The target was a fungal arginine–tRNA ligase, the enzyme that attaches arginine to its tRNA; the sequence used may cover only one domain. Its site was a mostly helical surface with a short loop, mixing hydrophobic, polar and charged residues.

Target sequence: METMTSFEGDTGPYLQYAHARLCSITRRAQLTSEEISNADLSLLTEPHALDLIRVISQYPDVVQNTLKTLEPATVLTYLFKMTHTLSSSYDHLRIMGSEKELMTARMALYDAARVVLNNGMRLLGLSPVERM

The starting design, an 86-residue helical minibinder: MVTEEMYQAKKAFFDRFIERAKKKGKSKEGVAGVYKLKTAVSVTMLILNVPDYLNQGDLKNAKETLEEAFEKKAEYRQELQDFLNQ

Structure prediction before any mutation:
């Protein structure tokens, strides 16, 4: 735990910014839970979407491996990888101005990323913020 | 705290996506993506209580929750593999 808090300086603020940005995107999309629940996730075929799906899908293994090694830095390293992939996707997986079915699918994908980021941050002892 | 009802609702949500995508004749790649998201989100839902158990010093429940989550991870990945083998 001590190593993580001093590992690469102010790592907490970076993750908090990424979390708050996802929450902001969610609020701006103005989609109801019911609309998101009707998303056609099979529309997510673009390279950036597939990359994000892949990195999100790695999270359960990362948690399991961290328990084997007892190295919390593994979760932190993963969260930086996931948030980097996420940051790279915003210009390609746009919400505003997209066709409604595609926008909804992209928002469902971003919501999955938010769930993973939130959980990973809490495992590291952070309290994710929704606004910055 | 995530309840059994909340977890089952999220799992059912993805299962409906999978069934709709199959009925619409979507590609195996597209449906596989939904299976991957189902696994990641559903397993993460099970893990969401672990930070709370750790803060309470309840290591027994933290361990049992993680064991269940990893068993479900394996189960859902087998579902994906079975689908891909069809």
């Amino acid at each position: 735990m001590e190593t993580m808090t001093s590992f690469e300086g102010d790592t907490g603020p970076y993750l908090q910014y990424a979390h708050a940005r996802l929450c902001s995107i969610t609020r701006r999309a103005q989609l109801t839970s019911e609309e998101i629940s009707n998303a056609d996730l099979s529309l997510l075929t673009e390279p950036h979407a597939l990359d994000l799906i892949r990195v999100i899908s790695q999270y359960p293994d990362v948690v399991q491996n961290t328990l084997k090694t007892l190295e919390p830095a593994t979760v932190l390293t993963y969260l930086f990888k996931m948030t980097h992939t996420l940051s790279s996707s915003y210009d390609h997986l746009r919400i505003m101005g997209s066709e409604k079915e595609l926008m909804t699918a992209r928002m469902a994908l971003y919501d999955a990323a938010r769930v993973v980021l939130n959980n990973g941050m809490r495992l590291l002892g952070l309290s994710p913020v929704e606004r910055m | 705290m995530v309840t059994e009802e909340m977890y089952q609702a999220k799992k059912a949500f993805f299962d409906r996506f999978i069934e709709r995508a199959k009925k619409k004749g979507k590609s195996k790649e597209g449906v596989a993506g939904v299976y991957k998201l189902k696994t990641a989100v559903s397993v993460t839902m099970l893990i969401l209580n672990v930070p709370d158990y750790l803060n309470q010093g309840d290591l027994k429940n933290a361990k049992e929750t993680l064991e269940e989550a990893f068993e479900k991870k394996a189960e859902y990945r087998q579902e994906l593999q079975d689908f891909l083998n069809q």

All structures and binding outcomes here were predicted by computer, not measured. Each round made one edit to the current lead, the best binder up to that point.

## Round 1: p.Arg77Gly

The p.Arg77Gly variant was predicted to associate less readily than the starting design. In binder helix 3, Arg77 had formed a salt bridge with target Asp61 and a hydrogen bond to the Ser57 backbone. Glycine kept neither, which probably explained the loss.

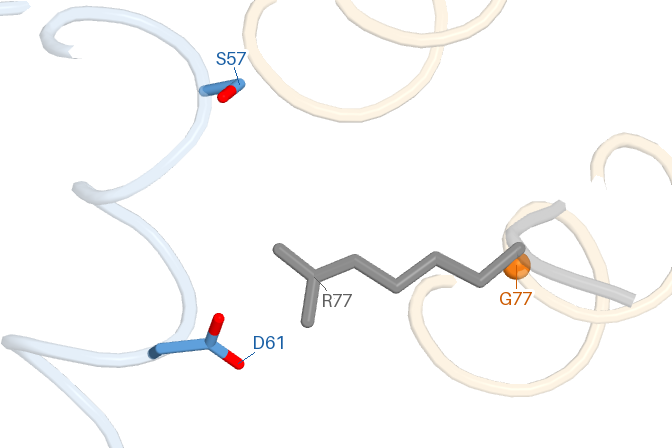
The p.Arg77Gly edit near target Ser57 and Asp61, with the old residue gray, the new one orange and target residues blue. Only one of the repeated predictions is pictured each time, with dashes for its possible hydrogen bonds; some don't hold up in repeat predictions, and the text doesn't count them.

## Round 2: p.Val43Leu

In the model, p.Val43Leu left the design far worse at binding. Both residues touched target Pro60 from helix 2, but binder Phe70 lost target Val63, and binder Arg77 lost its bond to Ser57. The longer leucine may have nudged the surfaces apart.

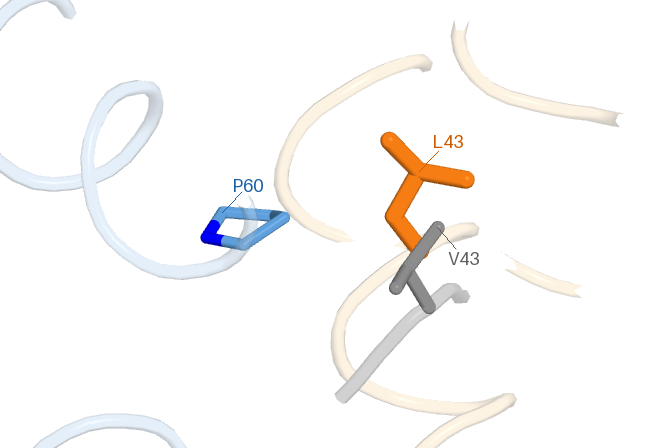
The p.Val43Leu edit beside target Pro60.

## Round 3: p.Val34Leu

Introducing p.Val34Leu was expected to weaken binding. This helix 2 position still met target Leu41. Binder Lys24 gained a salt bridge to target Asp40 while binder Lys36 left Ile53, suggesting that the extra bulk shifted the fit.

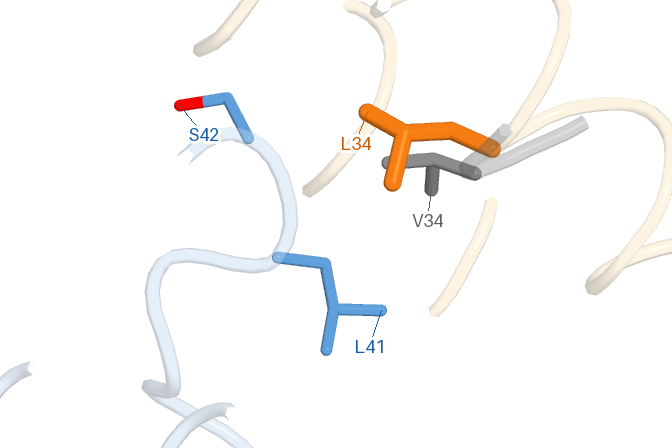
The p.Val34Leu edit near target Leu41 and Ser42.

## Round 4: p.Leu66Arg

The p.Leu66Arg variant was modelled as binding far less tightly than the current lead. Contact between this helix 3 position and target Leu67 persisted, so the cost may have come from placing a charge against a hydrophobic side chain.

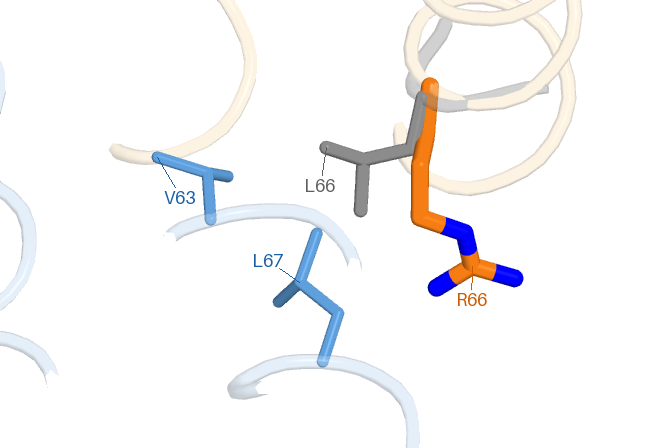
The p.Leu66Arg edit near target Val63 and Leu67.

## Round 5: p.Ala40Gln

By computation, the p.Ala40Gln variant seemed to bind much less strongly. Ala40 in helix 2 had rested against target Ile56, and with glutamine the binder could not be placed reliably. There was probably too little room for a long polar side chain.

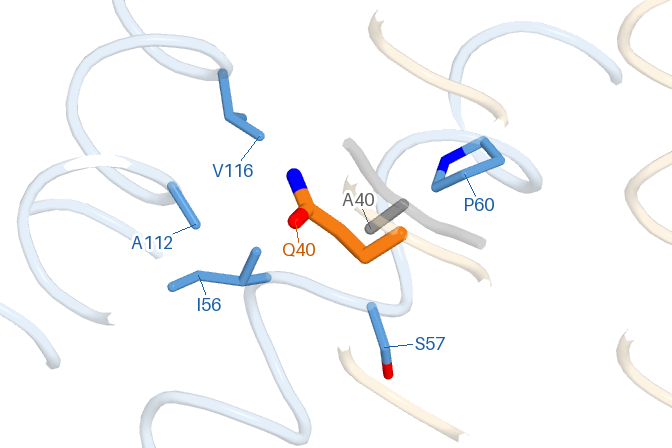
The p.Ala40Gln edit among target Ile56, Ser57, Pro60, Ala112 and Val116.

## Round 6: p.Phe70Asp

The predicted effect of p.Phe70Asp was severely detrimental. The helix 3 ring had covered target Val63, Gln64 and Leu67, a largely nonpolar patch likely to suit a small carboxylate poorly. The variant gave no trustworthy bound structure, and the starting design remained the current lead.

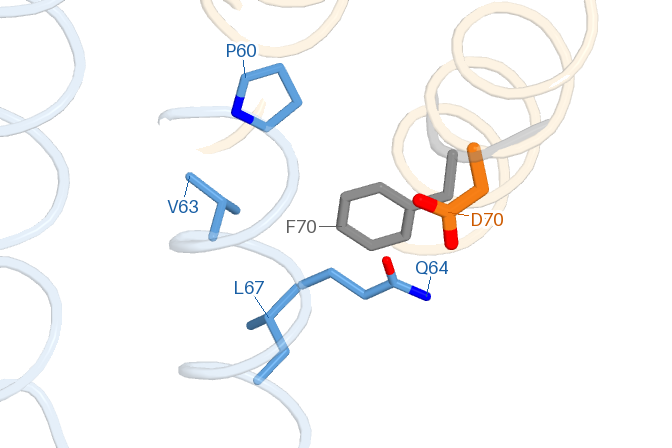
The p.Phe70Asp edit near target Pro60, Val63, Gln64 and Leu67.

## Round 7: p.Ile47Tyr

The p.Ile47Tyr variant was predicted to associate more readily and became the current lead. From helix 2, isoleucine had reached only target Val63. Tyrosine also met Tyr59 and Pro60 and hydrogen-bonded to the Pro60 backbone, while its own backbone bonded to target Asn119. These gains apparently outweighed binder Phe70 losing contact with Val63.

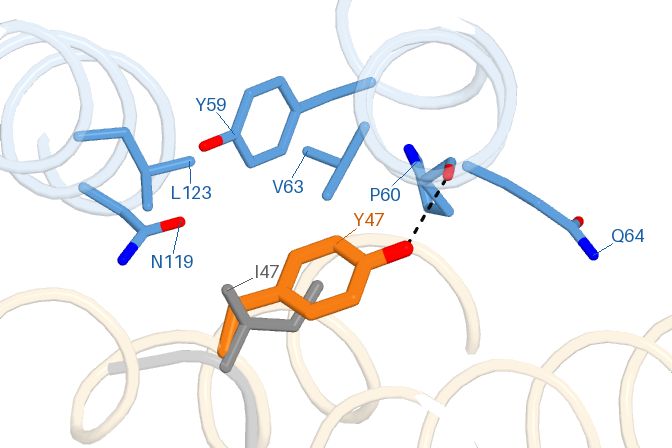
The p.Ile47Tyr edit among target Tyr59, Pro60, Val63 and Asn119.

## Round 8: p.Arg77Ile

In the model, p.Arg77Ile made the design a poorer binder. Like glycine, isoleucine lost the links to target Ser57 and Asp61 and found no lasting replacement. Hydrophobic bulk apparently could not substitute for arginine's polar interactions.

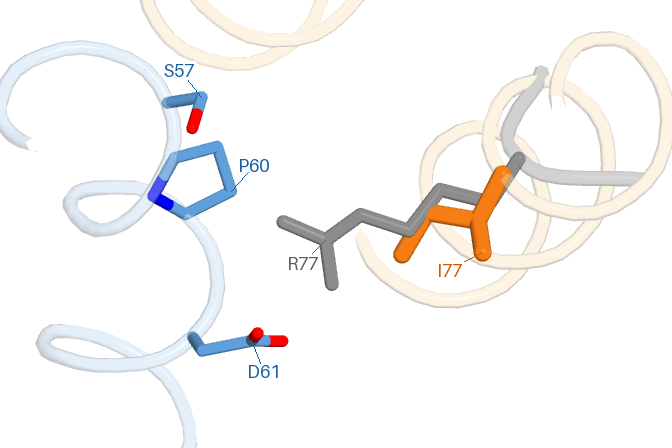
The p.Arg77Ile edit near target Ser57, Pro60 and Asp61.

## Round 9: p.Tyr47Phe

With p.Tyr47Phe, binding was expected to weaken. Phenylalanine still lay against target Tyr59, Pro60 and Val63, but the hydrogen bonds to Pro60 and Asn119 disappeared. Although some packing shifted elsewhere, this suggested that tyrosine's hydroxyl added something the ring alone could not.

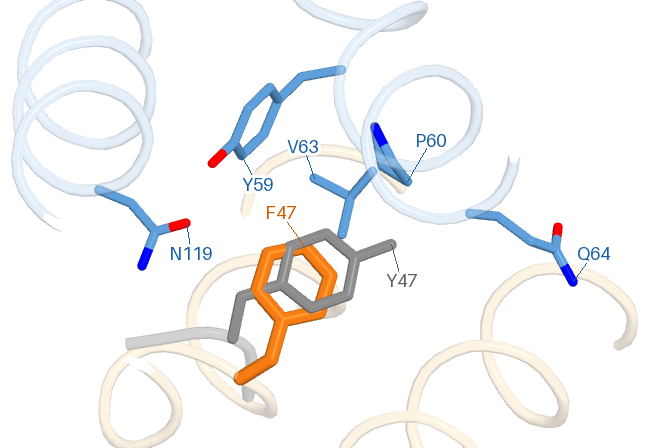
The p.Tyr47Phe edit among target Tyr59, Pro60, Val63 and Asn119.

## Round 10: p.Leu48Asn

The p.Leu48Asn variant was modelled as binding more tightly, and the edit was carried forward. Leucine in helix 2 had leaned on target Asn119, whereas asparagine hydrogen-bonded to both Asn119 and Arg122, with a further bond from its backbone to Arg122. An amide plausibly suited these polar neighbors better.

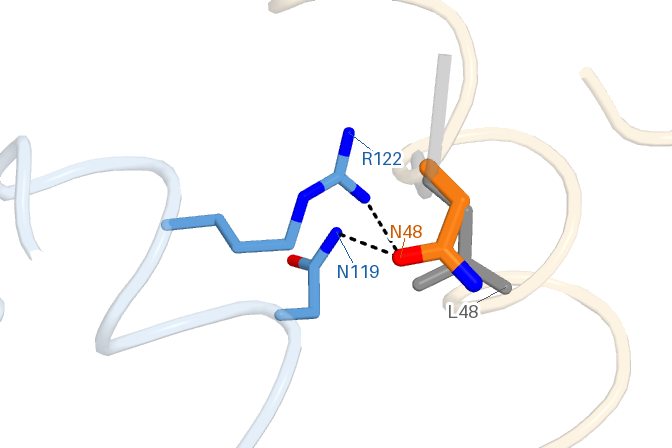
The p.Leu48Asn edit beside target Asn119 and Arg122.

## Round 11: p.Arg77Lys

By computation, the p.Arg77Lys variant seemed to bind about as strongly as the current lead, which kept arginine. Lysine preserved the salt bridge to target Asp61 without the Ser57 bond. Set beside glycine and isoleucine, this pointed to positive charge as the main requirement.

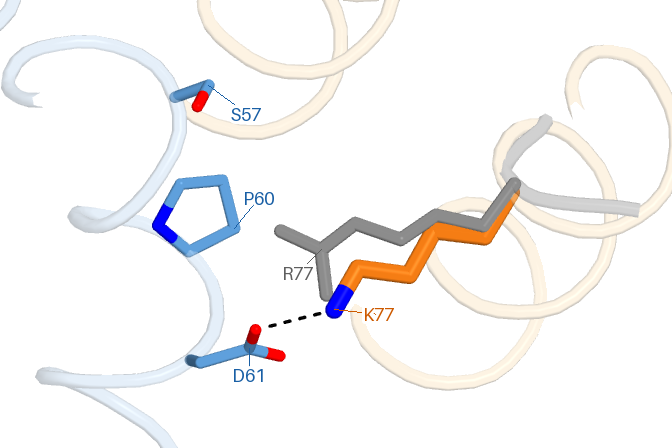
The p.Arg77Lys edit near target Ser57, Pro60 and Asp61.

## Round 12: p.Lys73Arg

The predicted effect of p.Lys73Arg was strongly detrimental. Arginine retained this helix 3 position's packing against target Pro60, salt bridge to Asp61 and hydrogen bond to Gln64. Elsewhere, binder Phe17 lost target Asn38 and binder Arg77 lost its Ser57 bond, but the contacts did not readily explain so large a drop.

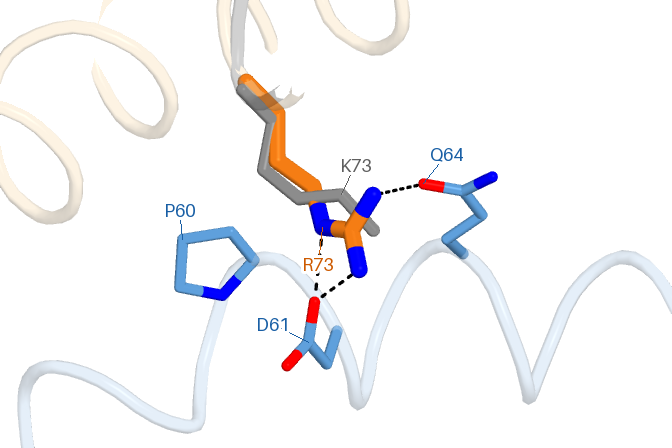
The p.Lys73Arg edit near target Pro60, Asp61 and Gln64.

## Round 13: p.Val41Thr

The p.Val41Thr variant was predicted to associate far less readily. Valine in helix 2 had sat against target Ala112, which threonine only grazed. As the two are similar in size, the penalty may have come from putting a hydroxyl in a nonpolar contact.

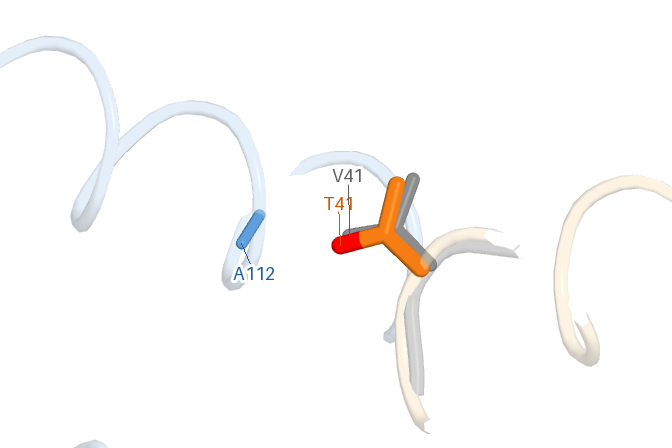
The p.Val41Thr edit beside target Ala112.

## Round 14: p.Pro51Leu

In the model, p.Pro51Leu left the design better at binding, and it was kept. The position's contact moved from target Leu123 to Arg122. Binder Phe17 and Leu37 gained target Ala39 and Ile56, respectively, while binder Asn48 lost its backbone bond to Arg122. Removing proline may have let helix 2 settle more comfortably.

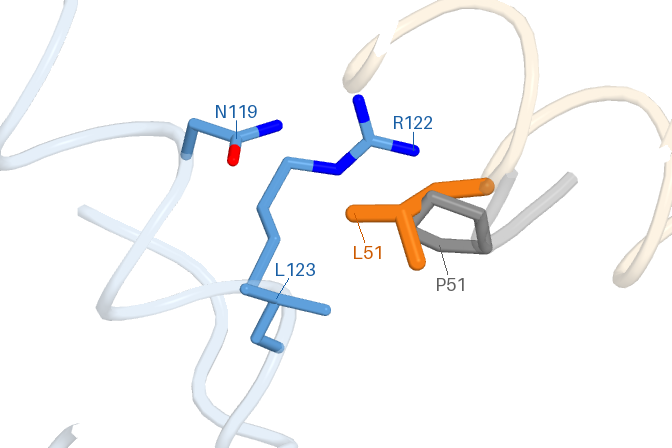
The p.Pro51Leu edit near target Asn119, Arg122 and Leu123.

## Round 15: p.Phe17Asn

Introducing p.Phe17Asn was expected to improve binding, and it joined the current lead. Phenylalanine in helix 1 had lain across target Ser37, Asn38 and Ala39. Asparagine instead hydrogen-bonded to the backbones of Ala39 and Leu41 and touched Leu41, probably a better match for the main chain around this loop.

Neighbors adjusted too: binder Phe13 gained target Ala39 and Leu41, and binder Arg16 bonded to the Ser57 backbone. Binder Lys26 lost its salt bridge to target Asp40, and binder Asn48 lost target Asn119.

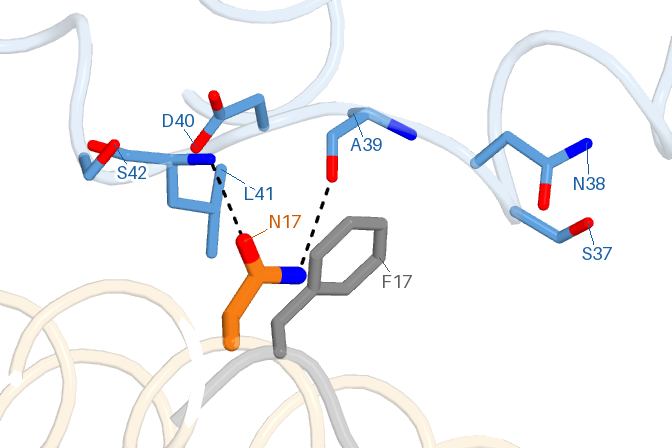
The p.Phe17Asn edit along target Ser37 through Ser42.

## Round 16: p.Arg16Ser

The p.Arg16Ser variant was modelled as binding about as well as the current lead and was not adopted. Serine gave up the bond from helix 1 to target Ser57. Binder Arg20 and Lys24 also released target Asp40, but binder Lys26 regained it and binder Val34 met Ser42, perhaps in compensation.

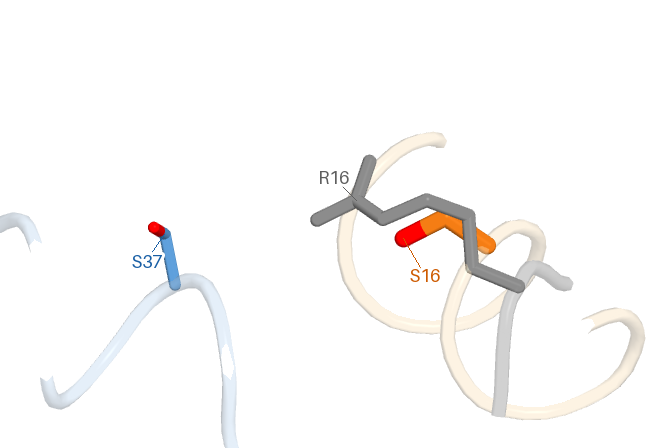
The p.Arg16Ser edit beside target Ser37.

## Round 17: p.Leu51Glu

By computation, the p.Leu51Glu variant seemed to bind about equally strongly, so leucine stayed. Both residues lay against target Arg122 and Leu123, and glutamate formed no salt bridge. The earlier gain here therefore probably owed more to losing proline than to adding hydrophobicity.

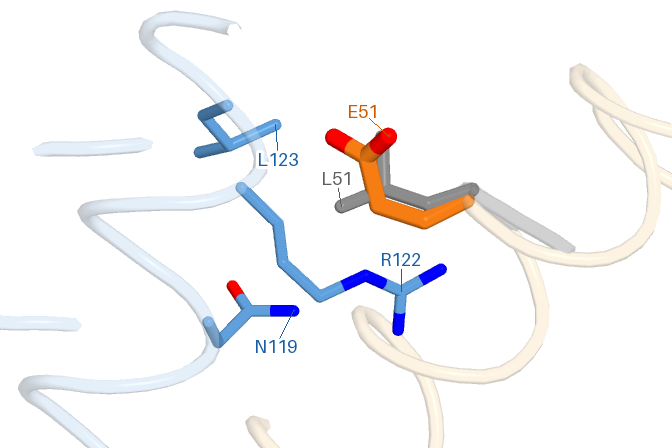
The p.Leu51Glu edit near target Asn119, Arg122 and Leu123.

## The best design and the target's preferences

The best design carried p.Phe17Asn + p.Ile47Tyr + p.Leu48Asn + p.Pro51Leu. It was predicted to bind far better than the start, with a confidently modelled interface.

Final sequence: MVTEEMYQAKKAFFDRNIERAKKKGKSKEGVAGVYKLKTAVSVTMLYNNVLDYLNQGDLKNAKETLEEAFEKKAEYRQELQDFLNQ

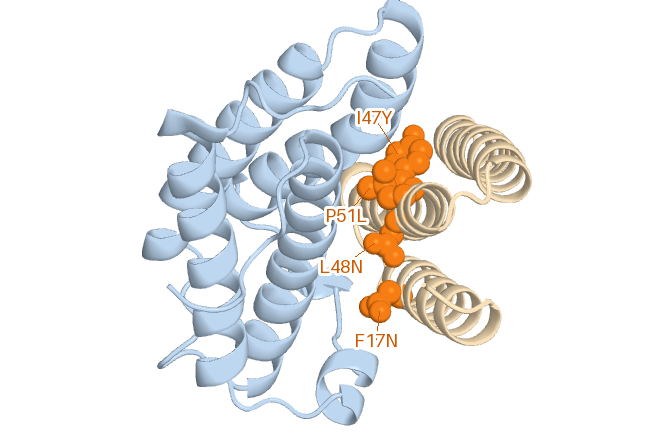
The final complex, with the target pale blue, the binder pale orange and side chains that differ from the start as orange spheres.

The predictions favored a closely fitted nonpolar core, with binder Val34, Ala40, Val41 and Val43 against target Leu41, Ile56, Ala112 and Pro60, respectively. Added bulk at binder positions 34, 40 and 43 was penalized, as were a hydroxyl at 41 and the charges tried in place of Leu66 and Phe70. Position 47 had room for a ring, preferably tyrosine, which could also bond to the target backbone.

Around that core, the predictions favored hydrogen-bonding amides at binder position 17, facing the target loop, and at 48, facing target Arg122. Target Asp61 was best met by positive charges: either arginine or lysine at binder position 77, but lysine rather than arginine at 73. Binder positions 16 and 51 looked more tolerant, provided proline was avoided at 51.